A tyrosine on a loop of the target, thioredoxin reductase (NADPH) from Bacillaceae, stood out at this site: it rested against the framework of the starting nanobody, while the residues around it met the binding loops. All structures and changes in binding described here came from computational prediction, and none was measured in the lab.

Target sequence: MIENIVTVYISDNCAYCDKLIKTLNNWGIVFEQRNVSLNRDYMKELQEVGIYGTPVTYIRSTGQYILGLQINVMKKALAIE

Starting nanobody: QVQLVESGGGSVQPGGSLRLSCVVSGYTFDSLVVGWFRQVPGKGLEWVSGIITSIGQPYYADSVKGRFTISQDNAKNTVYLQMNSLKPEDTAMYYCAARAAVFTPENARLYWGKGTQVTVSS

A model of the two together, with the target as the first chain:
């Protein structure tokens, strides 16, 4: 199993973030969470690539950043269904 | 080439409203995040709002939540920023910006409009 190939950036009080986490859990995807509300360095990581909002899904194997709750894009990138 | 054309800026009194428009061409509209930055002369750019056009998911900076609403009209390849309850501190040049909503660092380019001025003063 390849663990930690998916990192999700989330923030506190974020309904879209909650939905993303539930979706990944339902798909059985193992992921690391980085909460930008708890650690400003995570927000700096996003801003260095020009991202200003959460949630964001980073896929290490492809180097892709997926902005927001783009379910169909995530399915393709993670080989779901 | 990607082009972003803003319109709808102008002068209003505090408490007033304006609607900015950004027409996008030269790229698949439903593959973008399109949004707004603003700049006061002599200061840096401040991100204001964005929308992921394929899903209509909006984002707002804390300073504008509850007052500004971003929306889209896919038939017109246009993103709107409805600005209500305007304050003098909202005075700035507003730039439309866009990028691919899925990207790698190698293709992380932002595209920019020329800007439209918003002035809020009594």
């Amino acid at each position: 199993m390849i663990e930690n190939i998916v990192t999700v950036y989330i923030s506190d009080n974020c309904a879209y973030c909650d939905k993303l986490i539930k979706t990944l859990n339902n798909w059985g995807i193992v992921f690391e969470q980085r909460n930008v509300s708890l650690n400003r360095d995570y927000m700096k990581e996003l801003q260095e690539v020009g991202i200003y909002g959460t949630p964001v899904t980073y896929i290490r194997s492809t180097g892709q950043y997926i902005l927001g709750l783009q379910i169909n894009v995530m399915k393709k990138a993670l080989a779901i269904e | 080439q990607v082009q972003l054309v803003e319109s709808g800026g102008g002068s209003v009194q505090p408490g007033g409203s304006l609607r900015l428009s950004c027409v996008v061409s030269g790229y698949t509209f439903d593959s973008l995040v399109v949004g707004w930055f603003r700049q006061v002369p002599g200061k840096g750019l401040e991100w204001v709002s964005g929308i992921i056009t394929s899903i209509g998911q909006p984002y707002y900076a804390d300073s504008v939540k509850g007052r500004f609403t971003i929306s889209q009209d896919n038939a017109k390849n246009t993103v709107y920023l409805q600005m209500n309850s305007l304050k003098p501190e909202d005075t700035a040049m507003y730039y439309c910006a866009a990028r691919a909503a899925v990207f790698t660092p190698e293709n992380a380019r932002l595209y920019w409009g020329k800007g439209t001025q918003v002035t809020v003063s009594s």

Numbering is sequential along each chain and follows no antibody scheme. That tyrosine, target Y52, lay against binder F37 and W47. The binder's CDR1 touched target L67, its CDR2 reached across the loop from target G68 to Q70, and its CDR3 paired backbone to backbone with the strand bearing target Y65 and L67. Every swap was made in the binder, and each variant was compared with the working design, the best one so far.

The first variant combined P58G, Y59F and F103G. P58 had touched target Y16, and Y59 had lain against target G53 and T54 while hydrogen-bonding to the G68 backbone. F103 had nestled among target V49, I51, Y65 and L67. The set was predicted to weaken binding greatly, and no reliable complex emerged. Glycine would leave that hydrophobic patch uncovered, a plausible cause, though the other swaps may share the blame.

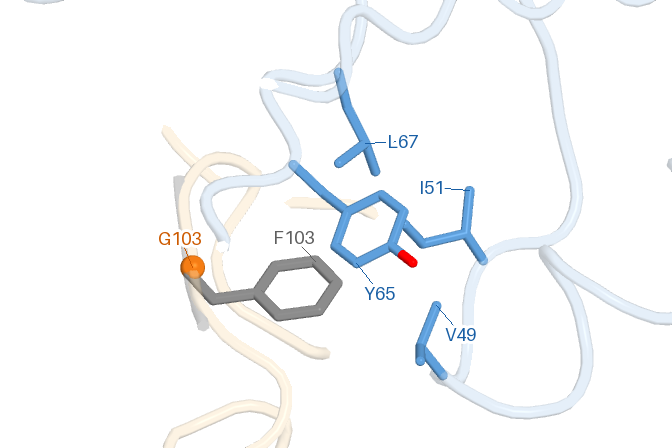
F103G, with the old side chain in gray, the new residue in orange, and target V49, I51, Y65 and L67 in blue. Here and below, any dashes link polar atoms that lie close in one sampled model; a bond that most other predictions lack is treated as absent in the text.

Next came V33L, Q57W and P105W. V33 had touched target L67, and P105 target Y65, while Q57 had met target Y16 and G68 and hydrogen-bonded to the L69 backbone. These swaps were predicted to be very harmful. The binder's position became uncertain, perhaps because three larger side chains crowded the interface.

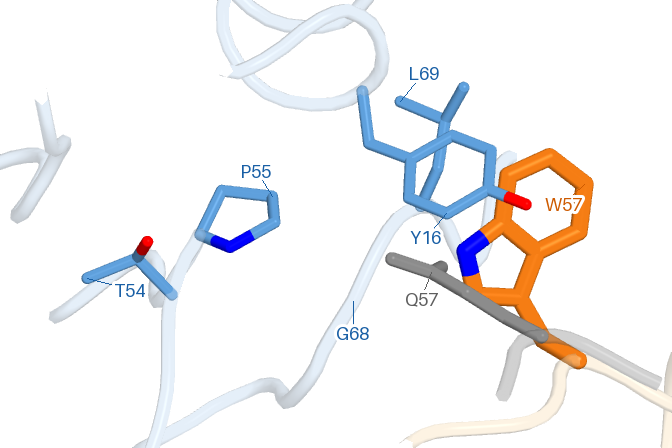
Q57W beside target Y16, P55, G68 and L69.

I55L, Y59Q and R99S changed the isoleucine lying on target L69 and Q70, the tyrosine over target G53 and T54, and the arginine bonded to the backbone of target V49 and G50. Binding was predicted to weaken sharply, with no dependable pose. Serine is probably too short to reach the carbonyls that accepted arginine's hydrogen bonds, and glutamine lacks tyrosine's broad ring.

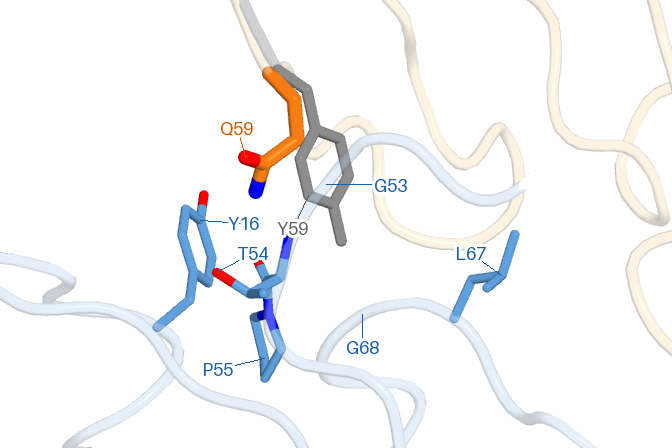
Y59Q laid onto the earlier design's pose, near target G53, T54 and G68.

A101T, V102I and P105F all fell in CDR3. The backbone of A101 had bonded to target L67 and Q70, V102 had touched target I66 and V73, and P105 had met target Y65. The variant was predicted to weaken binding. T101 kept the same bonding partners, but I102 traded target I66 for Q64, and F105 only grazed target V49 and G63. Poorer packing along the strand may have outweighed a new bond from binder Y59 to the target T54 backbone.

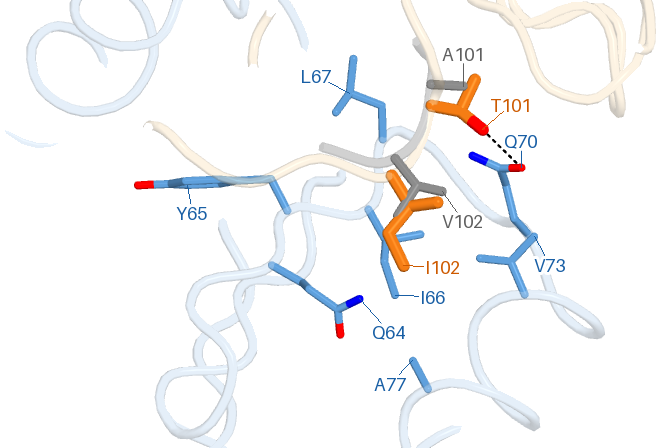
V102I and A101T with target Q64, I66, L67, Q70 and V73.

Another CDR3 variant carried R99K, A101V and F103Y. R99 had bonded to target V49 and G50, A101 had paired with target L67, and F103 had covered the hydrophobic patch. The trio was predicted to be very harmful and gave no trustworthy complex. Even conservative swaps alter geometry: lysine lacks arginine's forked tip, valine adds a branch beside the backbone, and tyrosine adds a hydroxyl. Any of these could have mattered.

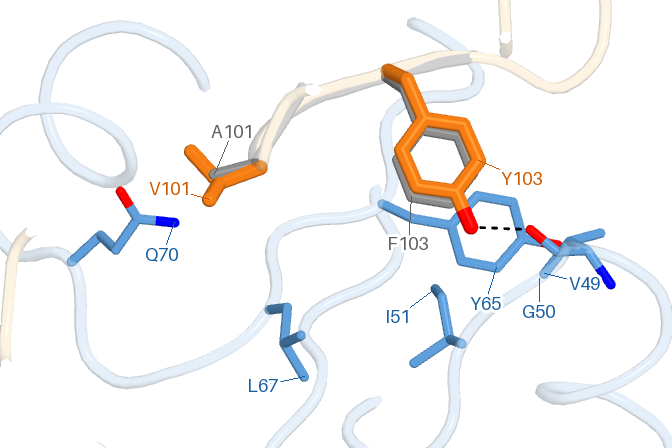
F103Y and A101V among target V49, I51, Y65, L67 and Q70.

In CDR2, I52V, I55L and Q57A replaced the isoleucine on target L67 and Q70, the isoleucine on target L69 and Q70, and the glutamine beside target Y16. They were predicted to weaken binding severely. No firm pose was available to inspect, but shortening binder positions 52 and 57 may have loosened the hold on the target loop.

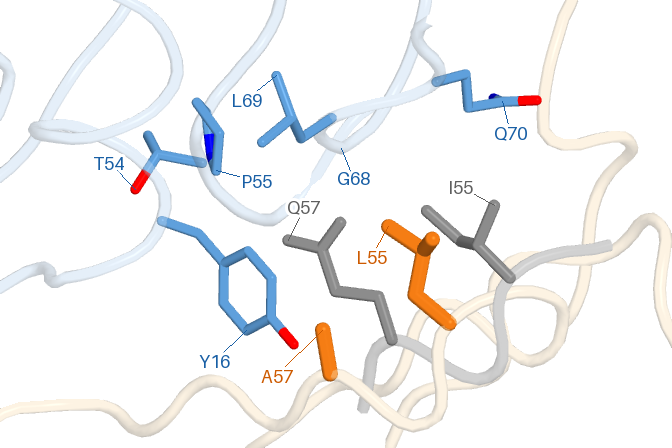
Q57A and I55L near target Y16, G68, L69 and Q70.

I52M, V102F and F103N altered residues that had rested on target L67, on target I66 and V73, and on the hydrophobic patch, respectively. The combination was predicted to be highly harmful, leaving the binding mode unresolved. Asparagine is costly to bury against nonpolar side chains, and phenylalanine may have been too large for valine's place.

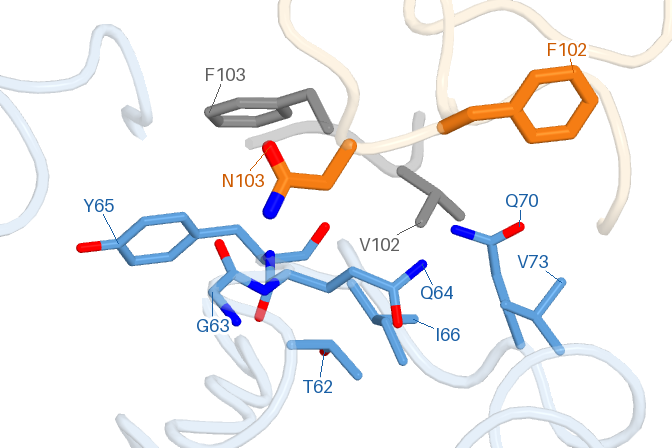
F103N and V102F laid onto the earlier design's pose, with target Q64, Y65, I66 and V73.

Y59R, A101S and F103W followed. Y59 had covered target G53 and T54, while A101 and F103 had paired with the backbone of target L67 and Y65. This variant was predicted to weaken binding greatly and could not be placed reliably. Tryptophan may have overfilled the patch, or flexible arginine may have substituted poorly for a flat ring.

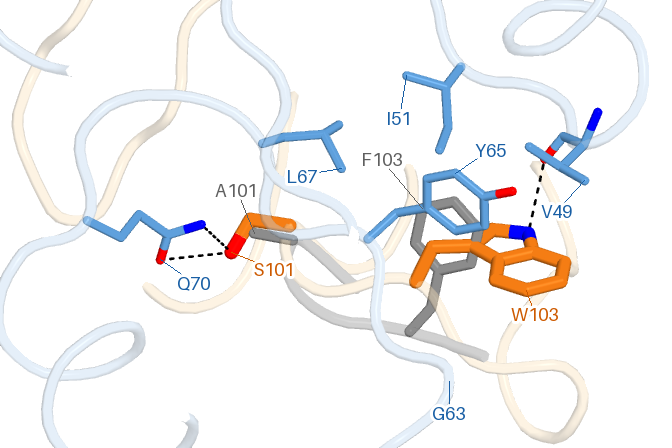
F103W and A101S beside target V49, I51, Y65, L67 and Q70.

Q57M, N107D and L110Y changed the glutamine that had touched target Y16 and G68 and bonded to L69, plus two CDR3 residues with no lasting target contact. The swaps were predicted to strengthen binding, and all three entered the working design. M57 gave up the hydrogen bond but added packing against target P55. Y110 lay on target G50 and bonded to its backbone, while D107 made no consistent contact. Methionine's flexible, nonpolar chain plausibly suited the target's tyrosine and proline rings, and Y110 widened the interface, but their contributions could not be separated.

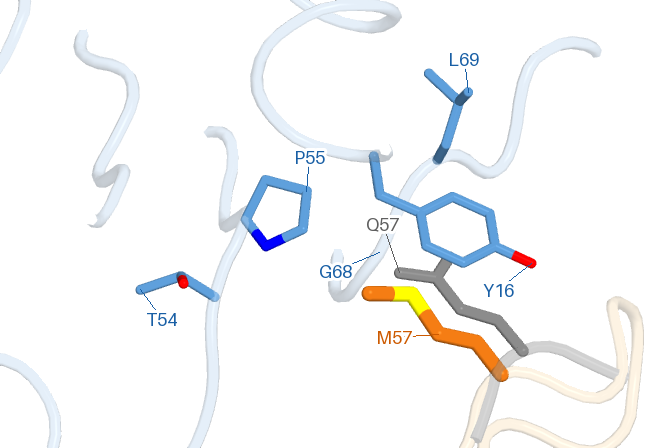
Q57M with target Y16, P55, G68 and L69.

On this new background, I52K, V102P and F103N replaced side chains that had met target L67, target I66 and the hydrophobic patch. They were predicted to be very harmful, and no clear pose formed. Lysine and asparagine probably sat poorly on nonpolar surfaces, and proline could have distorted the paired stretch of CDR3.

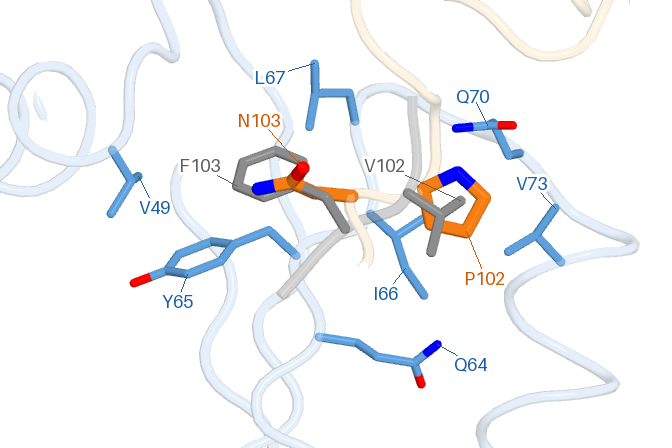
F103N and V102P laid onto the earlier design's pose, near target Y65, I66, L67 and V73.

The next variant held I52N, F103L and A108V. I52 had touched target L67 and Q70, F103 had filled the patch, and A108 had just brushed target V49. Binding was predicted to weaken markedly. With the complex uncertain, lost hydrophobic contact around target L67 was only a possible explanation.

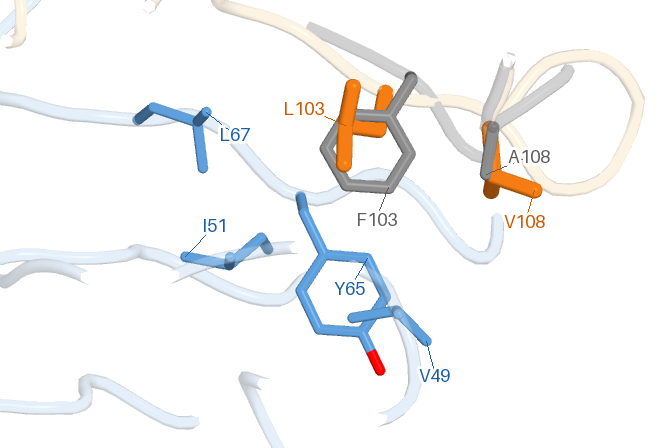
F103L and A108V among target V49, I51, Y65 and L67.

A101L, V102L and Y110F affected the alanine paired with target L67, the valine on target I66 and V73, and the tyrosine bonded to target G50. Together they were predicted to be severely harmful, with no credible placement. Phenylalanine lacks the hydroxyl for that bond, and the leucines may have crowded the target strand.

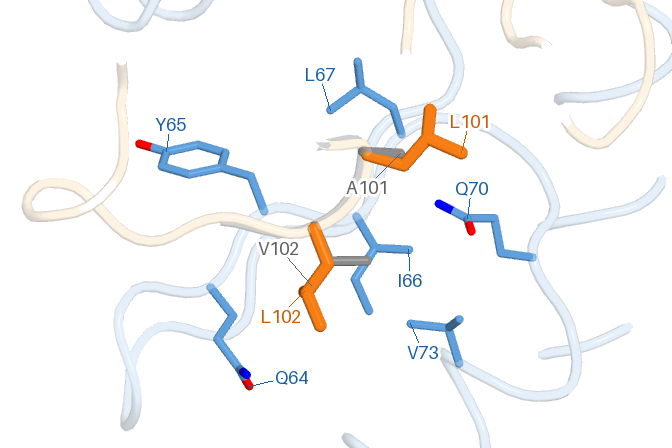
V102L and A101L alongside target Y65, I66, L67, Q70 and V73.

M57N, Y59G and F103M came next. M57 had lain against target Y16, P55 and G68, Y59 against target G53 and T54, and F103 against the patch. The variant was predicted to weaken binding greatly. Its pose was unreliable, but losing two aromatic rings and the methionine probably stripped packing from both CDR2 and CDR3.

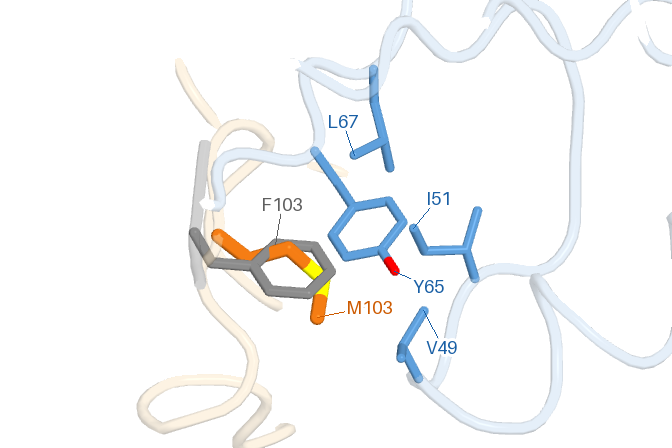
F103M with target V49, I51, Y65 and L67.

Y59T, R99T and A101L replaced the ring over target G53 and T54, the arginine reaching target V49 and G50, and the alanine beside target L67. These were predicted to be very harmful, and the contacts could not be established. The threonines may have been too short for their places, and the leucine too bulky.

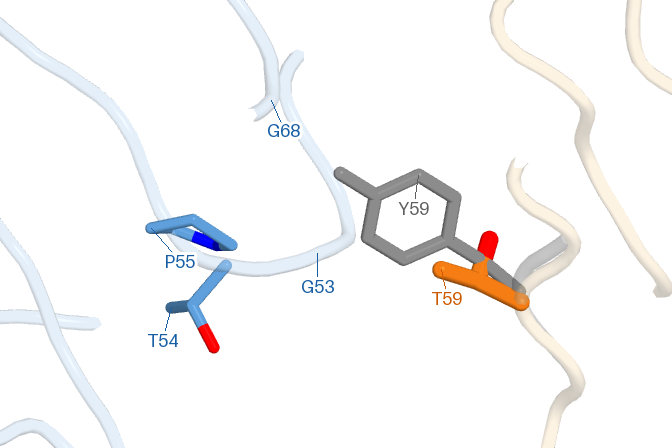
Y59T laid onto the earlier design's pose, by target G53, T54, P55 and G68.

In the variant with I55L, Y59H and R99E, the old residues had contacted target L69, target G53 and T54, and the backbone of target V49 and G50. Binding was predicted to weaken steeply, without a well-defined complex. Charged glutamate cannot donate hydrogen bonds to backbone carbonyls, which made R99E a reasonable but unproven suspect.

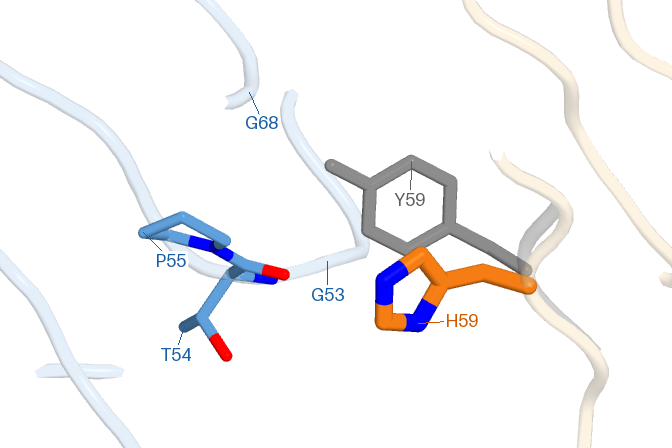
Y59H laid onto the earlier design's pose, facing target G53, T54, P55 and G68.

I55T, F103L and T104L changed residues that had rested on target L69, on the patch, and on target G63 and Q64. The set was predicted to be very harmful. L103 kept its backbone bond to target Y65 but no longer reached V49 or L67, and T55 and L104 made only glancing contact. Binder V102 picked up target Q64, and binder Y110 picked up target Y52, apparently too little to offset the thinner packing.

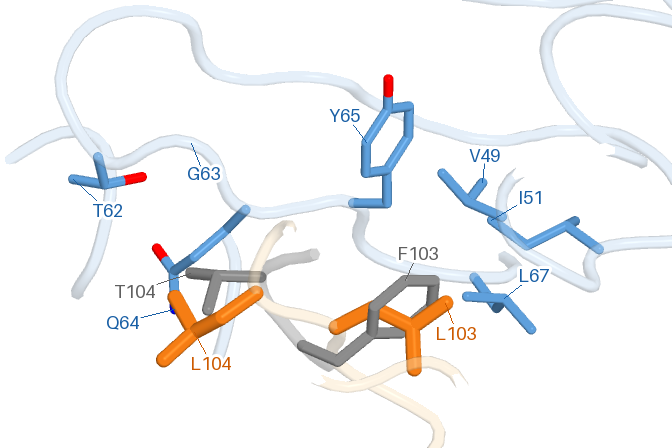
F103L and T104L with target V49, I51, G63, Q64, Y65 and L67.

S54E, Y59Q and F103Y were then combined. In the working design, S54 had hydrogen-bonded to target Q70, Y59 had covered target G53 and T54, and F103 had occupied the patch. The swaps were predicted to weaken binding greatly. E54 only skimmed target Q70, Q59 lost target T54, and binder T104 lost target G63. Y103 bonded to the target V49 backbone but stopped packing against V49 and Y65, suggesting that a new hydrogen bond need not repay lost fit.

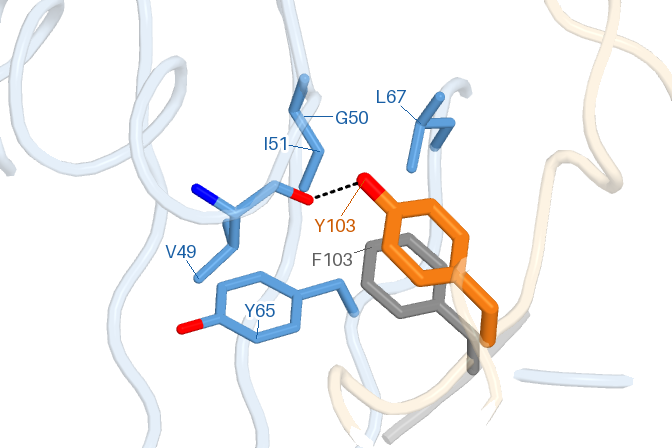
F103Y beside target V49, G50, I51, Y65 and L67.

L32I, T53W and P105R replaced two residues without persistent target contacts and the proline on target Y65. This variant was predicted to strengthen binding and became the working design. R105 lay against target V49, and binder S31 gained a hydrogen bond to target Q70, while I32 and W53 had no lasting contacts. Arginine's long stem can pack while its charge stays in water, and the other swaps may have adjusted the loops. The contacts alone did not reveal which swap helped.

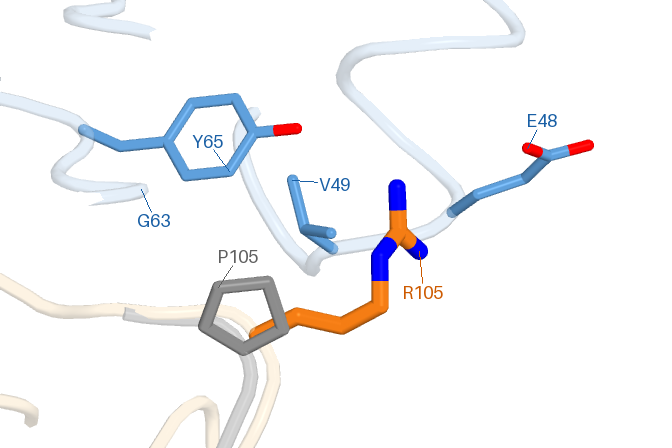
P105R near target E48, V49, G63 and Y65.

I52N, F103I and R105S altered the residues on target L67 and Q70, on the patch, and on target V49. They were predicted to be highly harmful. N52 exchanged its packing for a bond to the target L67 backbone, I103 lost target V49 and L67, and S105 made only faint contact. Nearby contacts shifted too: binder M57 left target G68, and binder Y59 bonded to target T54 in place of G68. Reduced cover over target V49 and L67 was a likely cause.

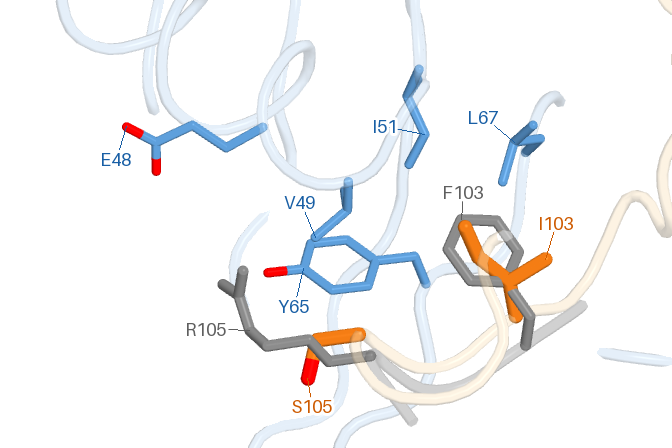
F103I and R105S among target V49, I51, Y65 and L67.

The best design overall carried L32I, T53W, Q57M, P105R, N107D and L110Y. It was predicted to bind far more strongly than the starting nanobody, with a confidently modelled interface.

Final nanobody: QVQLVESGGGSVQPGGSLRLSCVVSGYTFDSIVVGWFRQVPGKGLEWVSGIIWSIGMPYYADSVKGRFTISQDNAKNTVYLQMNSLKPEDTAMYYCAARAAVFTREDARYYWGKGTQVTVSS

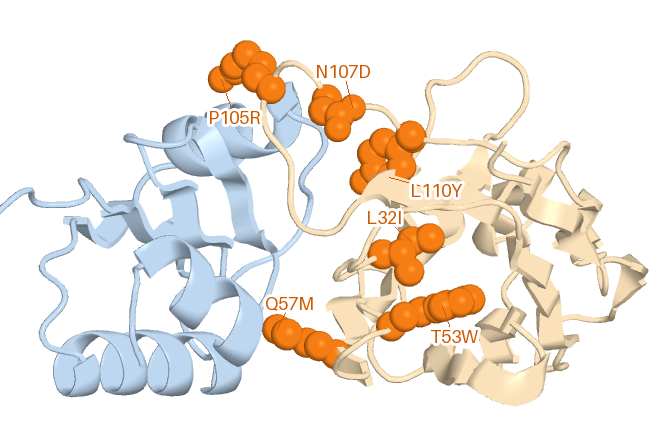
The whole final complex, with the target in pale blue, the binder in pale orange, and the side chains that differ from the start as orange spheres.

For this target, the predictions favored a CDR3 that paired with the target strand through the backbones of A101 and F103, with compact V102 between them and phenylalanine spanning target V49, I51, Y65 and L67. Every variant that replaced F103 was predicted to bind far more weakly, though each carried other swaps too. Around this core, the favored binder kept nonpolar V33, I52 and I55 on target L67 and L69, the Y59 ring over target G53 and T54, and R99 as a donor to the target backbone. Framework F37 and W47 met target Y52 throughout but were never varied.

The predicted gains came with changes around that core: methionine at binder position 57, a long side chain such as arginine at 105, and a hydrogen-bonding tyrosine at 110, none tested alone. The predictions disfavored combinations that added bulk at 101 or 102, put polar residues at 52, replaced Y59 or R99, or changed the size, shape or polarity of the phenylalanine at 103.